# An antibody meets the tryptophan and acidic loops of a MoaF-like protein

A tryptophan sits on a strand of our target, a MoaF-like domain-containing protein from Bacillota. A methionine and a leucine lie nearby, and the surrounding loops are rich in glutamate and aspartate. The binder is an antibody Fv. All structures and outcomes here are computed, so treat them as plausible predictions that no experiment has checked.

Target sequence: MTMYEKLNGKQLEVKYETGAHYRMTYLSENELKWEALSEVAEGEATTGTEPYWAYEVAEGIYHIDWIEQDGMTAAQTVDFNKLQATAFLTWGDESERGGRGKILMHGTITVIG

Starting antibody: VH: QVQLVQSGAEVKKPGSSVKVSCKASGGRFFILVISWVRQAPGQGLEWMGWILAADGETNYAQKFQGRVIITADESSNTAYMELNSLKSEDTAVYYCAKASLSDDYTTGVYEGFTIQIWGQGTMVTVSS VL: DIVLTQTPLSLPVSLGDQASISCRSSQSLLVSDGDTFLHWYLQKPGQSPKLLIYKASKRFSGVPDRFSGSGSGTDFTLKISRVEAEDLGVYFCSQGAHGAKATFGAGTKLELK

Predicted complex (target, then binder):
Amino acid sequence: MTMYEKLNGKQLEVKYETGAHYRMTYLSENELKWEALSEVAEGEATTGTEPYWAYEVAEGIYHIDWIEQDGMTAAQTVDFNKLQATAFLTWGDESERGGRGKILMHGTITVIG
Amino acid sequence: QVQLVQSGAEVKKPGSSVKVSCKASGGRFFILVISWVRQAPGQGLEWMGWILAADGETNYAQKFQGRVIITADESSNTAYMELNSLKSEDTAVYYCAKASLSDDYTTGVYEGFTIQIWGQGTMVTVSS
Amino acid sequence: DIVLTQTPLSLPVSLGDQASISCRSSQSLLVSDGDTFLHWYLQKPGQSPKLLIYKASKRFSGVPDRFSGSGSGTDFTLKISRVEAEDLGVYFCSQGAHGAKATFGAGTKLELK
Repeated sequence: MTMYEKLNGKQLEVKYETGAHYRMTYLSENELKWEALSEVAEGEATTGTEPYWAYEVAEGIYHIDWIEQDGMTAAQTVDFNKLQATAFLTWGDESERGGRGKILMHGTITVIG
Repeated sequence: QVQLVQSGAEVKKPGSSVKVSCKASGGRFFILVISWVRQAPGQGLEWMGWILAADGETNYAQKFQGRVIITADESSNTAYMELNSLKSEDTAVYYCAKASLSDDYTTGVYEGFTIQIWGQGTMVTVSS
Repeated sequence: DIVLTQTPLSLPVSLGDQASISCRSSQSLLVSDGDTFLHWYLQKPGQSPKLLIYKASKRFSGVPDRFSGSGSGTDFTLKISRVEAEDLGVYFCSQGAHGAKATFGAGTKLELK
């Protein structure tokens, strides 16, 4: 079952331990929309539409990847059984290992009907 | 590329506090590590501490522990350094800077630190 | 705290000279992943410091190849193969090892004879 089929027109809210809070809409098999539900820095986007790649790695557990226009890359695991998400974000930073900065975030999910 | 612009020069009396701002642009604020470094007139550089914008985690130099407060306000893309109980020896140029952290992947503890891009500096003068 | 000792404190040169600046650390700056967190900065008159060399020997983006860093453990050297007028100012070594804290050397003033 694809991520698009799993949500079946519903939205996914993800709240991370950092306080970051997003509403995700899977628009199709190939595009998602994200919306910030927490404060966003001045001049930064509050929403975006991204091509994504997803795979059901076990029943009700999905791996989702996308790359944003500025090169921010997200690798996310969403567990619908435990209502949890983990996101690995990475960006360019020449002084870091492999030229990449990173953050690993953990959070909870809520399906919104 | 990240750019850092700091608030203007300040003149303070001993015993007071100062709060210097550092506004970031040209990148995403939440990924930034903002460090503060000062330089007394004719003297070298002295690291004060850093903050992770993403979650507010801070690390302070022992010399400043208890006197310095570093904060970040994501809504304004601005980090702040507040130094309390000012003395004449706190007269210095205060810099904010974008830095990078490296962690020991076996323990999860930060073990490495590199300061990369510096703000223009803010002169703080403490005099009677 | 880790103490960095720079020598010399003042280095008079003629344009076109080679220049060499030493930085000695009170403790090894090697961390568990094999990186050495020793950095070099140039502060030109009236300006903020700028990163030249990070992790002992790596040139930061935009830094000319006449700058090179070397050393390991506790003894480090910054070399300038052919001094230009824009290179004049104060050079600082810095460490970022051991708990991701920083300290700085006292500085070396590179100045015309």

H: and L: mark the antibody's heavy and light chains, and target residues have no prefix. Numbering is sequential along each chain.

At the start, CDR-H1 covers that tryptophan, W91, along with M72 and L89. The heavy framework meets the E39–E44 loop, while CDR-H3 and the CDR-L2 region share the D93–E96 loop. Each variant is built on, and compared with, the best design so far, called the baseline.

## The heavy-chain loops and their light-chain neighbours

Problem: I only have budget for variants predicted to improve binding. Does H:D55N with L:K58N qualify?

Solution: It qualifies; predicted binding goes up, and this becomes the baseline. H:D55 in CDR-H2 only grazes T18, and its replacement has no steady contact. Position L:58 in CDR-L2 has none before or after. Elsewhere, L:Y54 gains packing against E94. That may help, as may removing a carboxylate near an acidic target, but neither mutation can be credited alone.

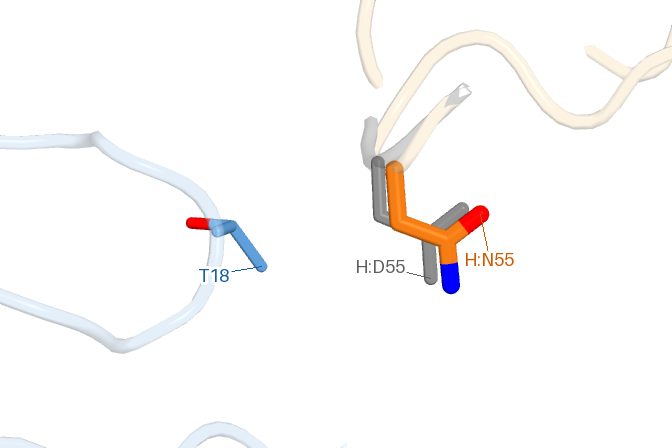
H:D55N near T18, with the old side chain in gray, the new one in orange and target residues in blue. Each close-up shows one of several predicted models, with close polar atoms joined by dashes; a bond that most other predictions lack is treated as absent in the text.

Problem: What's the predicted binding outcome of H:G27R with H:I31W?

Solution: A large reduction. In the baseline's CDR-H1, H:G27 brushes E44 and H:I31 packs against W91. The variant cannot be placed reliably on the target. Tryptophan may be too bulky beside W91, or replacing glycine may disturb the loop.

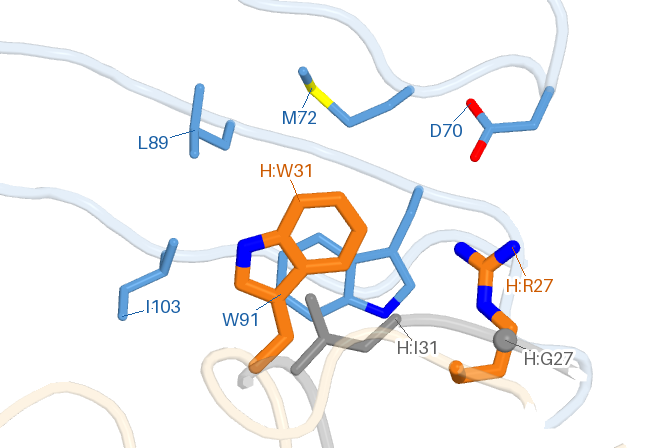
H:I31W and H:G27R, shown with D70, M72, L89, W91 and I103.

Problem: Claim: the H:D103A, L:F60W variant is a better predicted binder than the baseline. Agree or disagree?

Solution: Disagree; it is predicted to bind worse. H:D103 in CDR-H3 forms a salt bridge with K102, which alanine hardly reaches. In CDR-L2, either ring at L:60 rests against E94. The lost charge pair is the likelier cause.

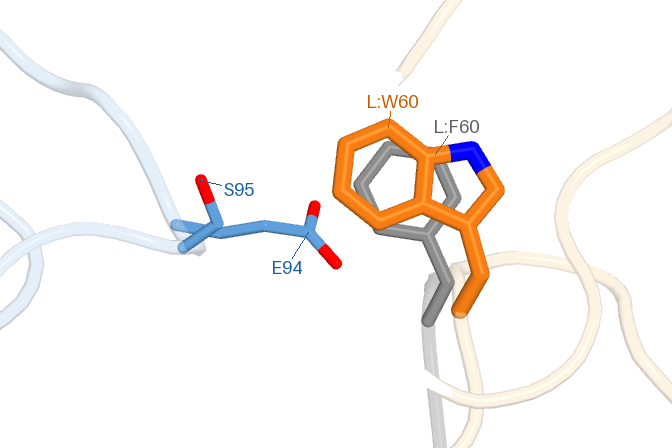
L:F60W beside E94 and S95.

Problem: Is the H:R28Y, H:F30Q, H:S100N variant predicted to strengthen or weaken binding?

Solution: It is predicted to weaken it greatly. H:R28 forms salt bridges with E68 and D70 and lies against M72. H:F30 covers M72 and L89, while H:S100 in CDR-H3 hydrogen-bonds to S95 and E96. With all three replaced, no dependable binding geometry emerges. Giving up a positive charge and a hydrophobic ring together is plausibly costly, though each mutation's share is unknown.

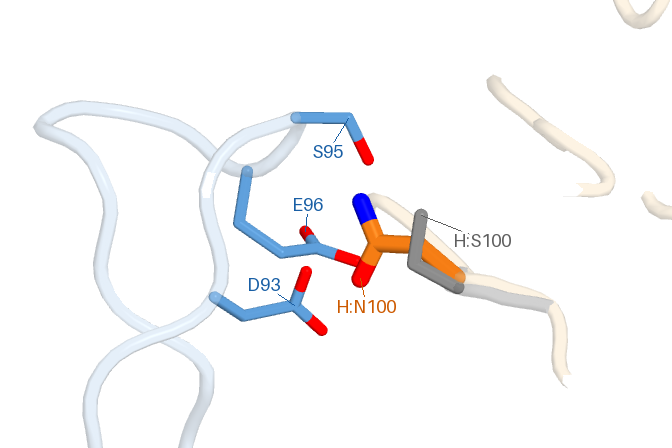
H:S100N with D93, S95 and E96, the variant overlaid on the earlier design's pose.

Problem: True or false: the H:I31L, H:A54L variant is predicted to bind less tightly than the baseline.

Solution: True, much less tightly in the model. Leucine at H:31 still meets W91, and leucine at H:54 in CDR-H2 packs against T18 and I103, which alanine only skims. However, the unchanged H:F30 loses both M72 and L89. The new shapes may shift CDR-H1, trading a central contact for a peripheral one.

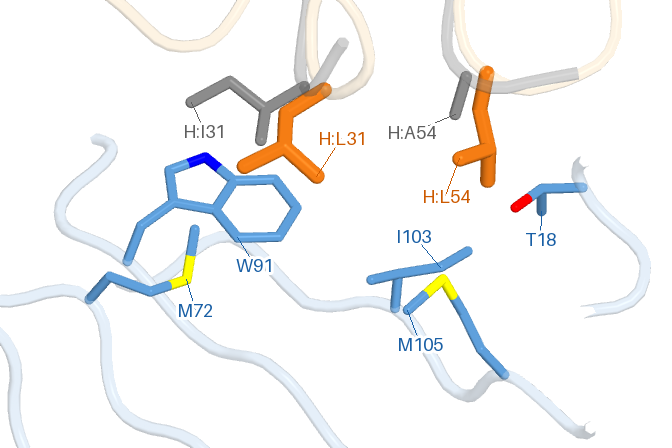
H:I31L and H:A54L among T18, M72, W91, I103 and M105.

## CDR-L2 and the edges of the interface

Problem: My budget covers only predicted gains in binding. Does H:T106G with L:F60W qualify?

Solution: It does; modelled binding rises, and both mutations carry forward. Position H:106 in CDR-H3 makes no steady contact either way, while L:W60 packs against E94 as phenylalanine did. The larger ring may cover more of the glutamate, or glycine may relax CDR-H3. This also points to H:D103A as the liability in the earlier pairing with L:F60W.

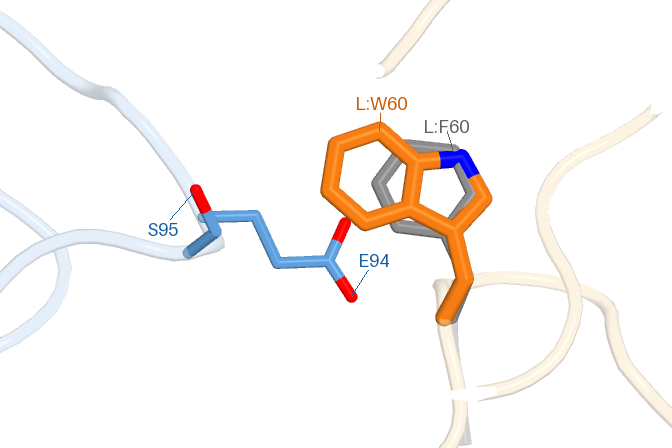
L:F60W next to E94 and S95.

Problem: What does the model predict for binding with H:L52K, H:G56R and H:E111V?

Solution: An improvement, and the trio joins the baseline. These positions, the first two in CDR-H2 and the last in CDR-H3, have no lasting target contact before or after, so contacts offer no explanation. Each mutation makes the antibody more positive, which could favor long-range attraction to this acidic surface.

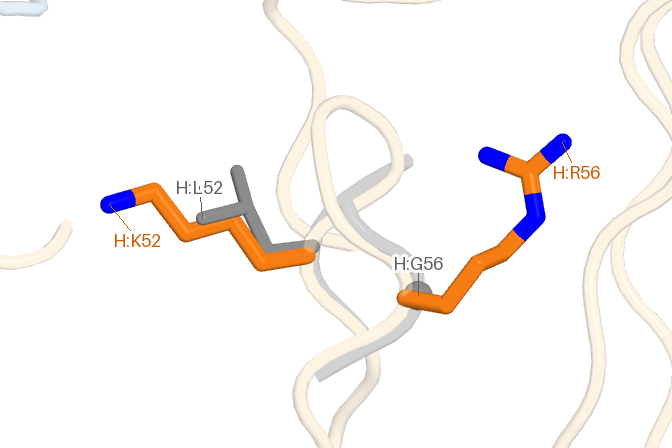
H:L52K and H:G56R, with no target residue near enough to draw.

Problem: Claim: H:A54S, L:D33N and L:W60F together make a better predicted binder. Agree or disagree?

Solution: Disagree; predicted binding is worse. Serine at H:54 skims T18 and I103 just as alanine does, and L:33 in CDR-L1 stays out of steady contact. Phenylalanine at L:60 still meets E94. The result fits a preference for tryptophan there, but the contacts look alike and the other mutations could be responsible.

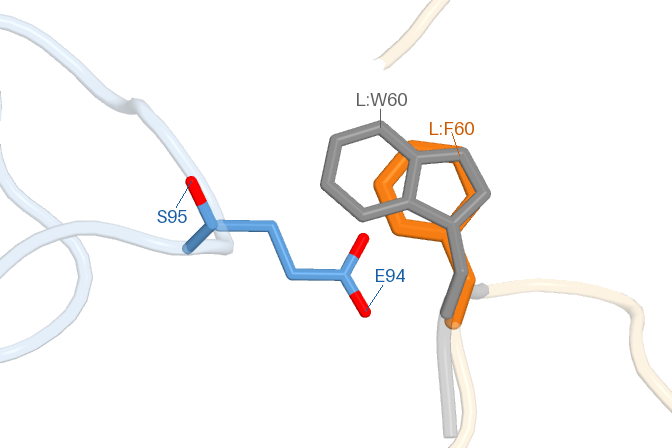
L:W60F alongside E94 and S95.

## The D93–E96 loop and the strands under CDR-H1

Problem: Is the H:F29M, H:F30D, L:Y54F variant predicted to strengthen or weaken binding?

Solution: It is predicted to weaken it sharply. In the baseline, the H:F29 backbone hydrogen-bonds to E44, and H:F30 sits on M72 and L89. The framework residue L:Y54 packs against E94 and S95 and hydrogen-bonds to the E94 backbone. The model finds no convincing arrangement for the variant. Aspartate probably suits the hydrophobic patch poorly, and phenylalanine lacks tyrosine's hydroxyl.

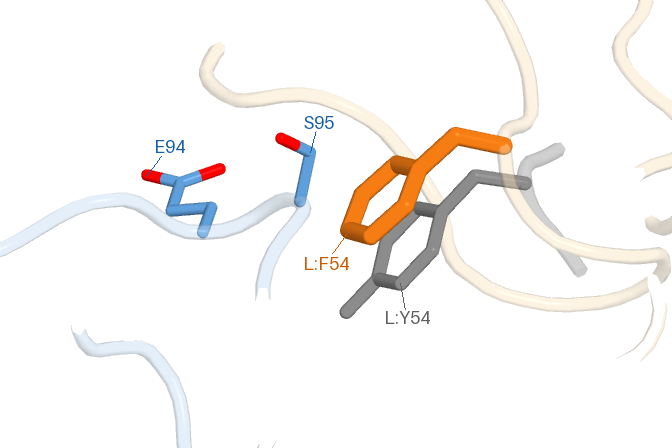
L:Y54F with E94 and S95.

Problem: True or false: H:S102K with L:K55H is expected to bind less tightly than the baseline.

Solution: True; expected binding is far weaker. H:S102 in CDR-H3 hydrogen-bonds to E96, whereas lysine there finds no stable partner. L:K55 in CDR-L2 hydrogen-bonds to the S95 backbone, which histidine scarcely reaches. Even beside an acidic loop, a new positive charge apparently cannot make up for well-placed hydrogen bonds.

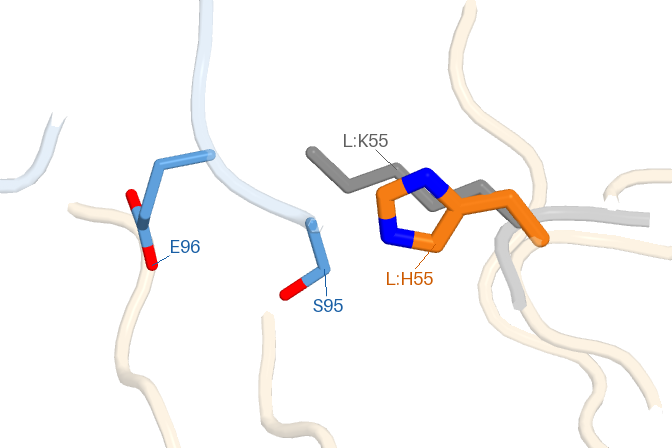
L:K55H near S95 and E96.

Problem: I can pay only for predicted improvements. Does the H:F29M, H:T114H, L:R59V variant qualify?

Solution: It doesn't; predicted binding drops steeply. In CDR-H3, H:T114H turns a glancing contact with S95 into packing and a hydrogen bond. Position L:59 in CDR-L2 grazes E94 either way. But H:M29 loses the backbone bond to E44, and in the framework H:E74 lets go of A41 and H:N77 of E42. The phenylalanine ring may brace this region, although losing arginine's charge could also matter.

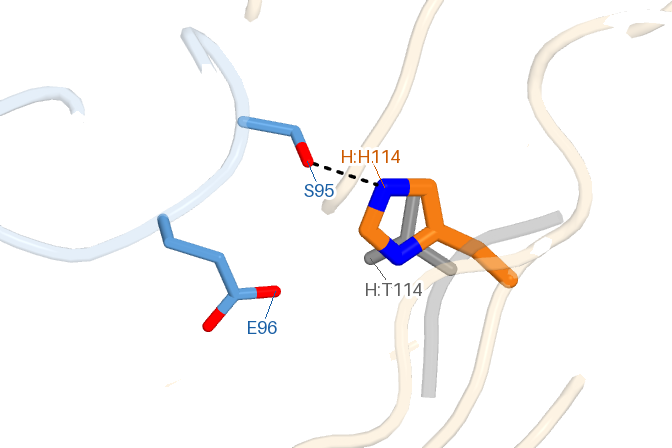
H:T114H beside S95 and E96.

Problem: What's the computed binding outcome of H:F30Y with L:R59Y?

Solution: A large reduction. Tyrosine at H:30 keeps L89 but loses M72, suggesting that even an added hydroxyl fits poorly here. Tyrosine at L:59 only brushes E94, like the arginine before it. Positive charge is again lost at that position, so H:F30Y may not be the whole story.

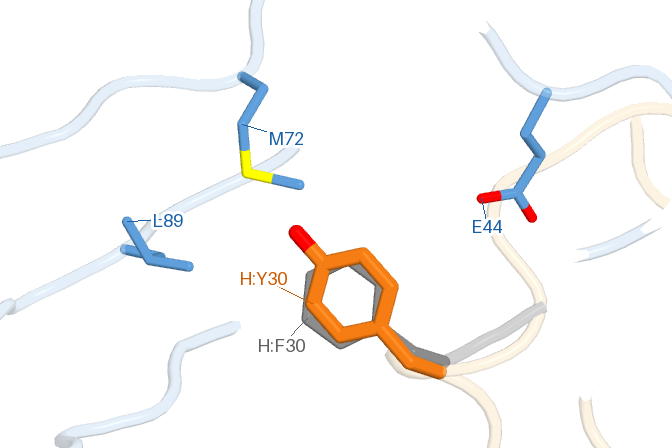
H:F30Y with E44, M72 and L89.

Problem: Claim: H:G27K with H:K98L is a better predicted binder than the baseline. Agree or disagree?

Solution: Disagree; the prediction is about equal, so the baseline stays. H:K27 swaps glycine's faint contact with E44 for a hydrogen bond to the G92 backbone, and H:R28 gains packing against E44. In CDR-H3, H:K98L gives up a salt bridge with D93. Gains and losses may cancel. Since H:27 can accept a long basic residue, H:I31W looks the likelier culprit in the earlier pairing with H:G27R.

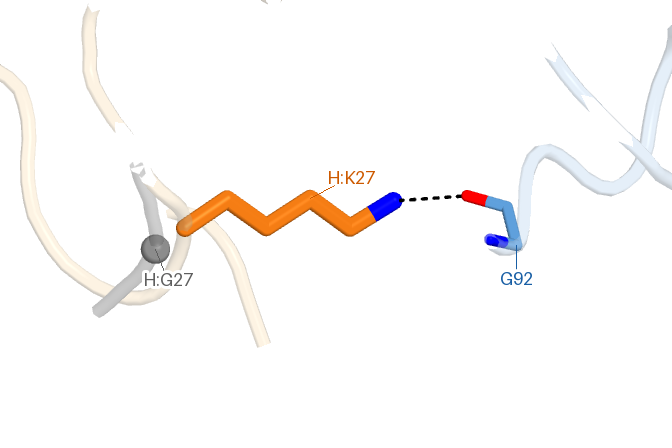
H:G27K next to G92.

Problem: Is L:Y54T with L:W60Y predicted to strengthen or weaken binding?

Solution: It is predicted to weaken it considerably. Threonine at L:54 retains neither tyrosine's hydrogen bond to the E94 backbone nor its packing against E94 and S95. L:Y60 still rests on E94. The clearer loss is at L:54, where threonine's hydroxyl is probably on too short a side chain.

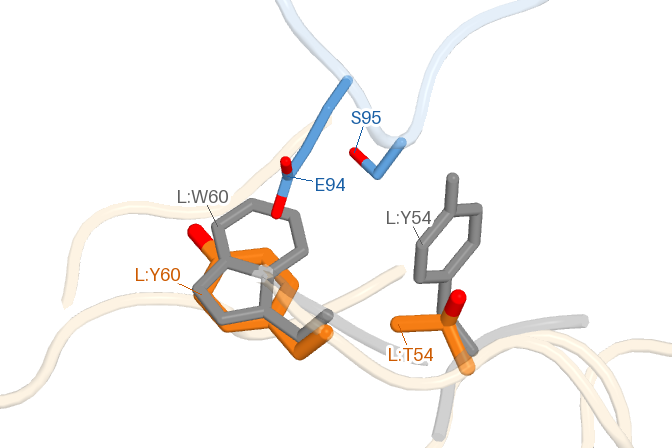
L:Y54T and L:W60Y with E94 and S95.

Problem: True or false: the H:S100L, H:L101Y variant is modelled as binding less tightly than the baseline.

Solution: True, and by a wide predicted margin. H:S100 hydrogen-bonds to S95 and E96 and nestles against E96, which H:L101 only grazes. The variant has no trustworthy placement on the target. Leucine cannot make serine's side-chain hydrogen bonds, and two larger residues may crowd the loop.

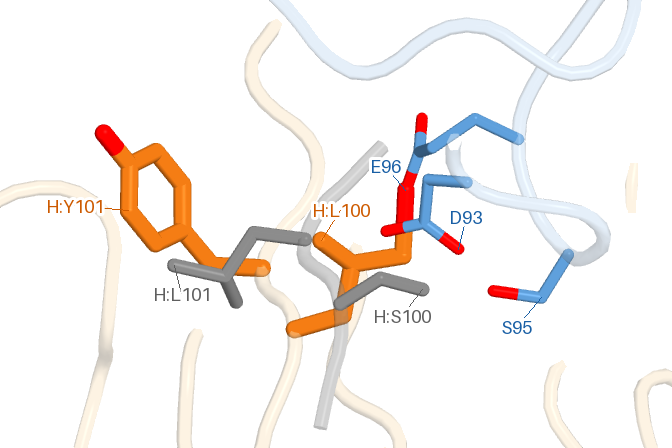
H:S100L and H:L101Y with D93, S95 and E96.

## The whole interface

The best design carries H:L52K, H:D55N, H:G56R, H:T106G, H:E111V, L:K58N and L:F60W. It is predicted to bind far better than the starting antibody, with a confidently modelled interface. Of these residues, only L:W60 steadily touches the target.

Final antibody: VH: QVQLVQSGAEVKKPGSSVKVSCKASGGRFFILVISWVRQAPGQGLEWMGWIKAANRETNYAQKFQGRVIITADESSNTAYMELNSLKSEDTAVYYCAKASLSDDYGTGVYVGFTIQIWGQGTMVTVSS VL: DIVLTQTPLSLPVSLGDQASISCRSSQSLLVSDGDTFLHWYLQKPGQSPKLLIYKASNRWSGVPDRFSGSGSGTDFTLKISRVEAEDLGVYFCSQGAHGAKATFGAGTKLELK

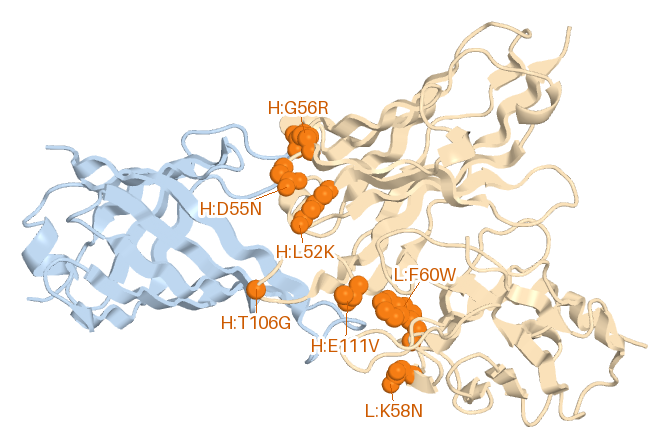
The final complex, with the target pale blue, the antibody pale orange and side chains that differ from the start as orange spheres.

What does this target want? Mutations always come in groups here, so single-position preferences are inferences. The predictions favor a hydrophobic centre, with phenylalanine at H:30 on M72 and L89 and isoleucine at H:31 on W91. Around it, they favor keeping complementary charges: H:R28 with E68 and D70, H:K23 with E42, and H:D103 with K102. H:K98 pairs with D93 but may be more negotiable.

Along the D93–E96 loop, the predictions favor small hydrogen-bonding serines at H:100 and H:102, lysine at L:55, tyrosine at L:54 and probably tryptophan at L:60. At the E39–E44 loop, they favor preserving H:F29 and the neighbouring framework contacts. Extra positive charge outside the contact area may help.

They disfavor polar groups at H:30, extra bulk at H:31, H:54 or H:100, and new peripheral contacts that cost the antibody its hold on M72, L89 or E42.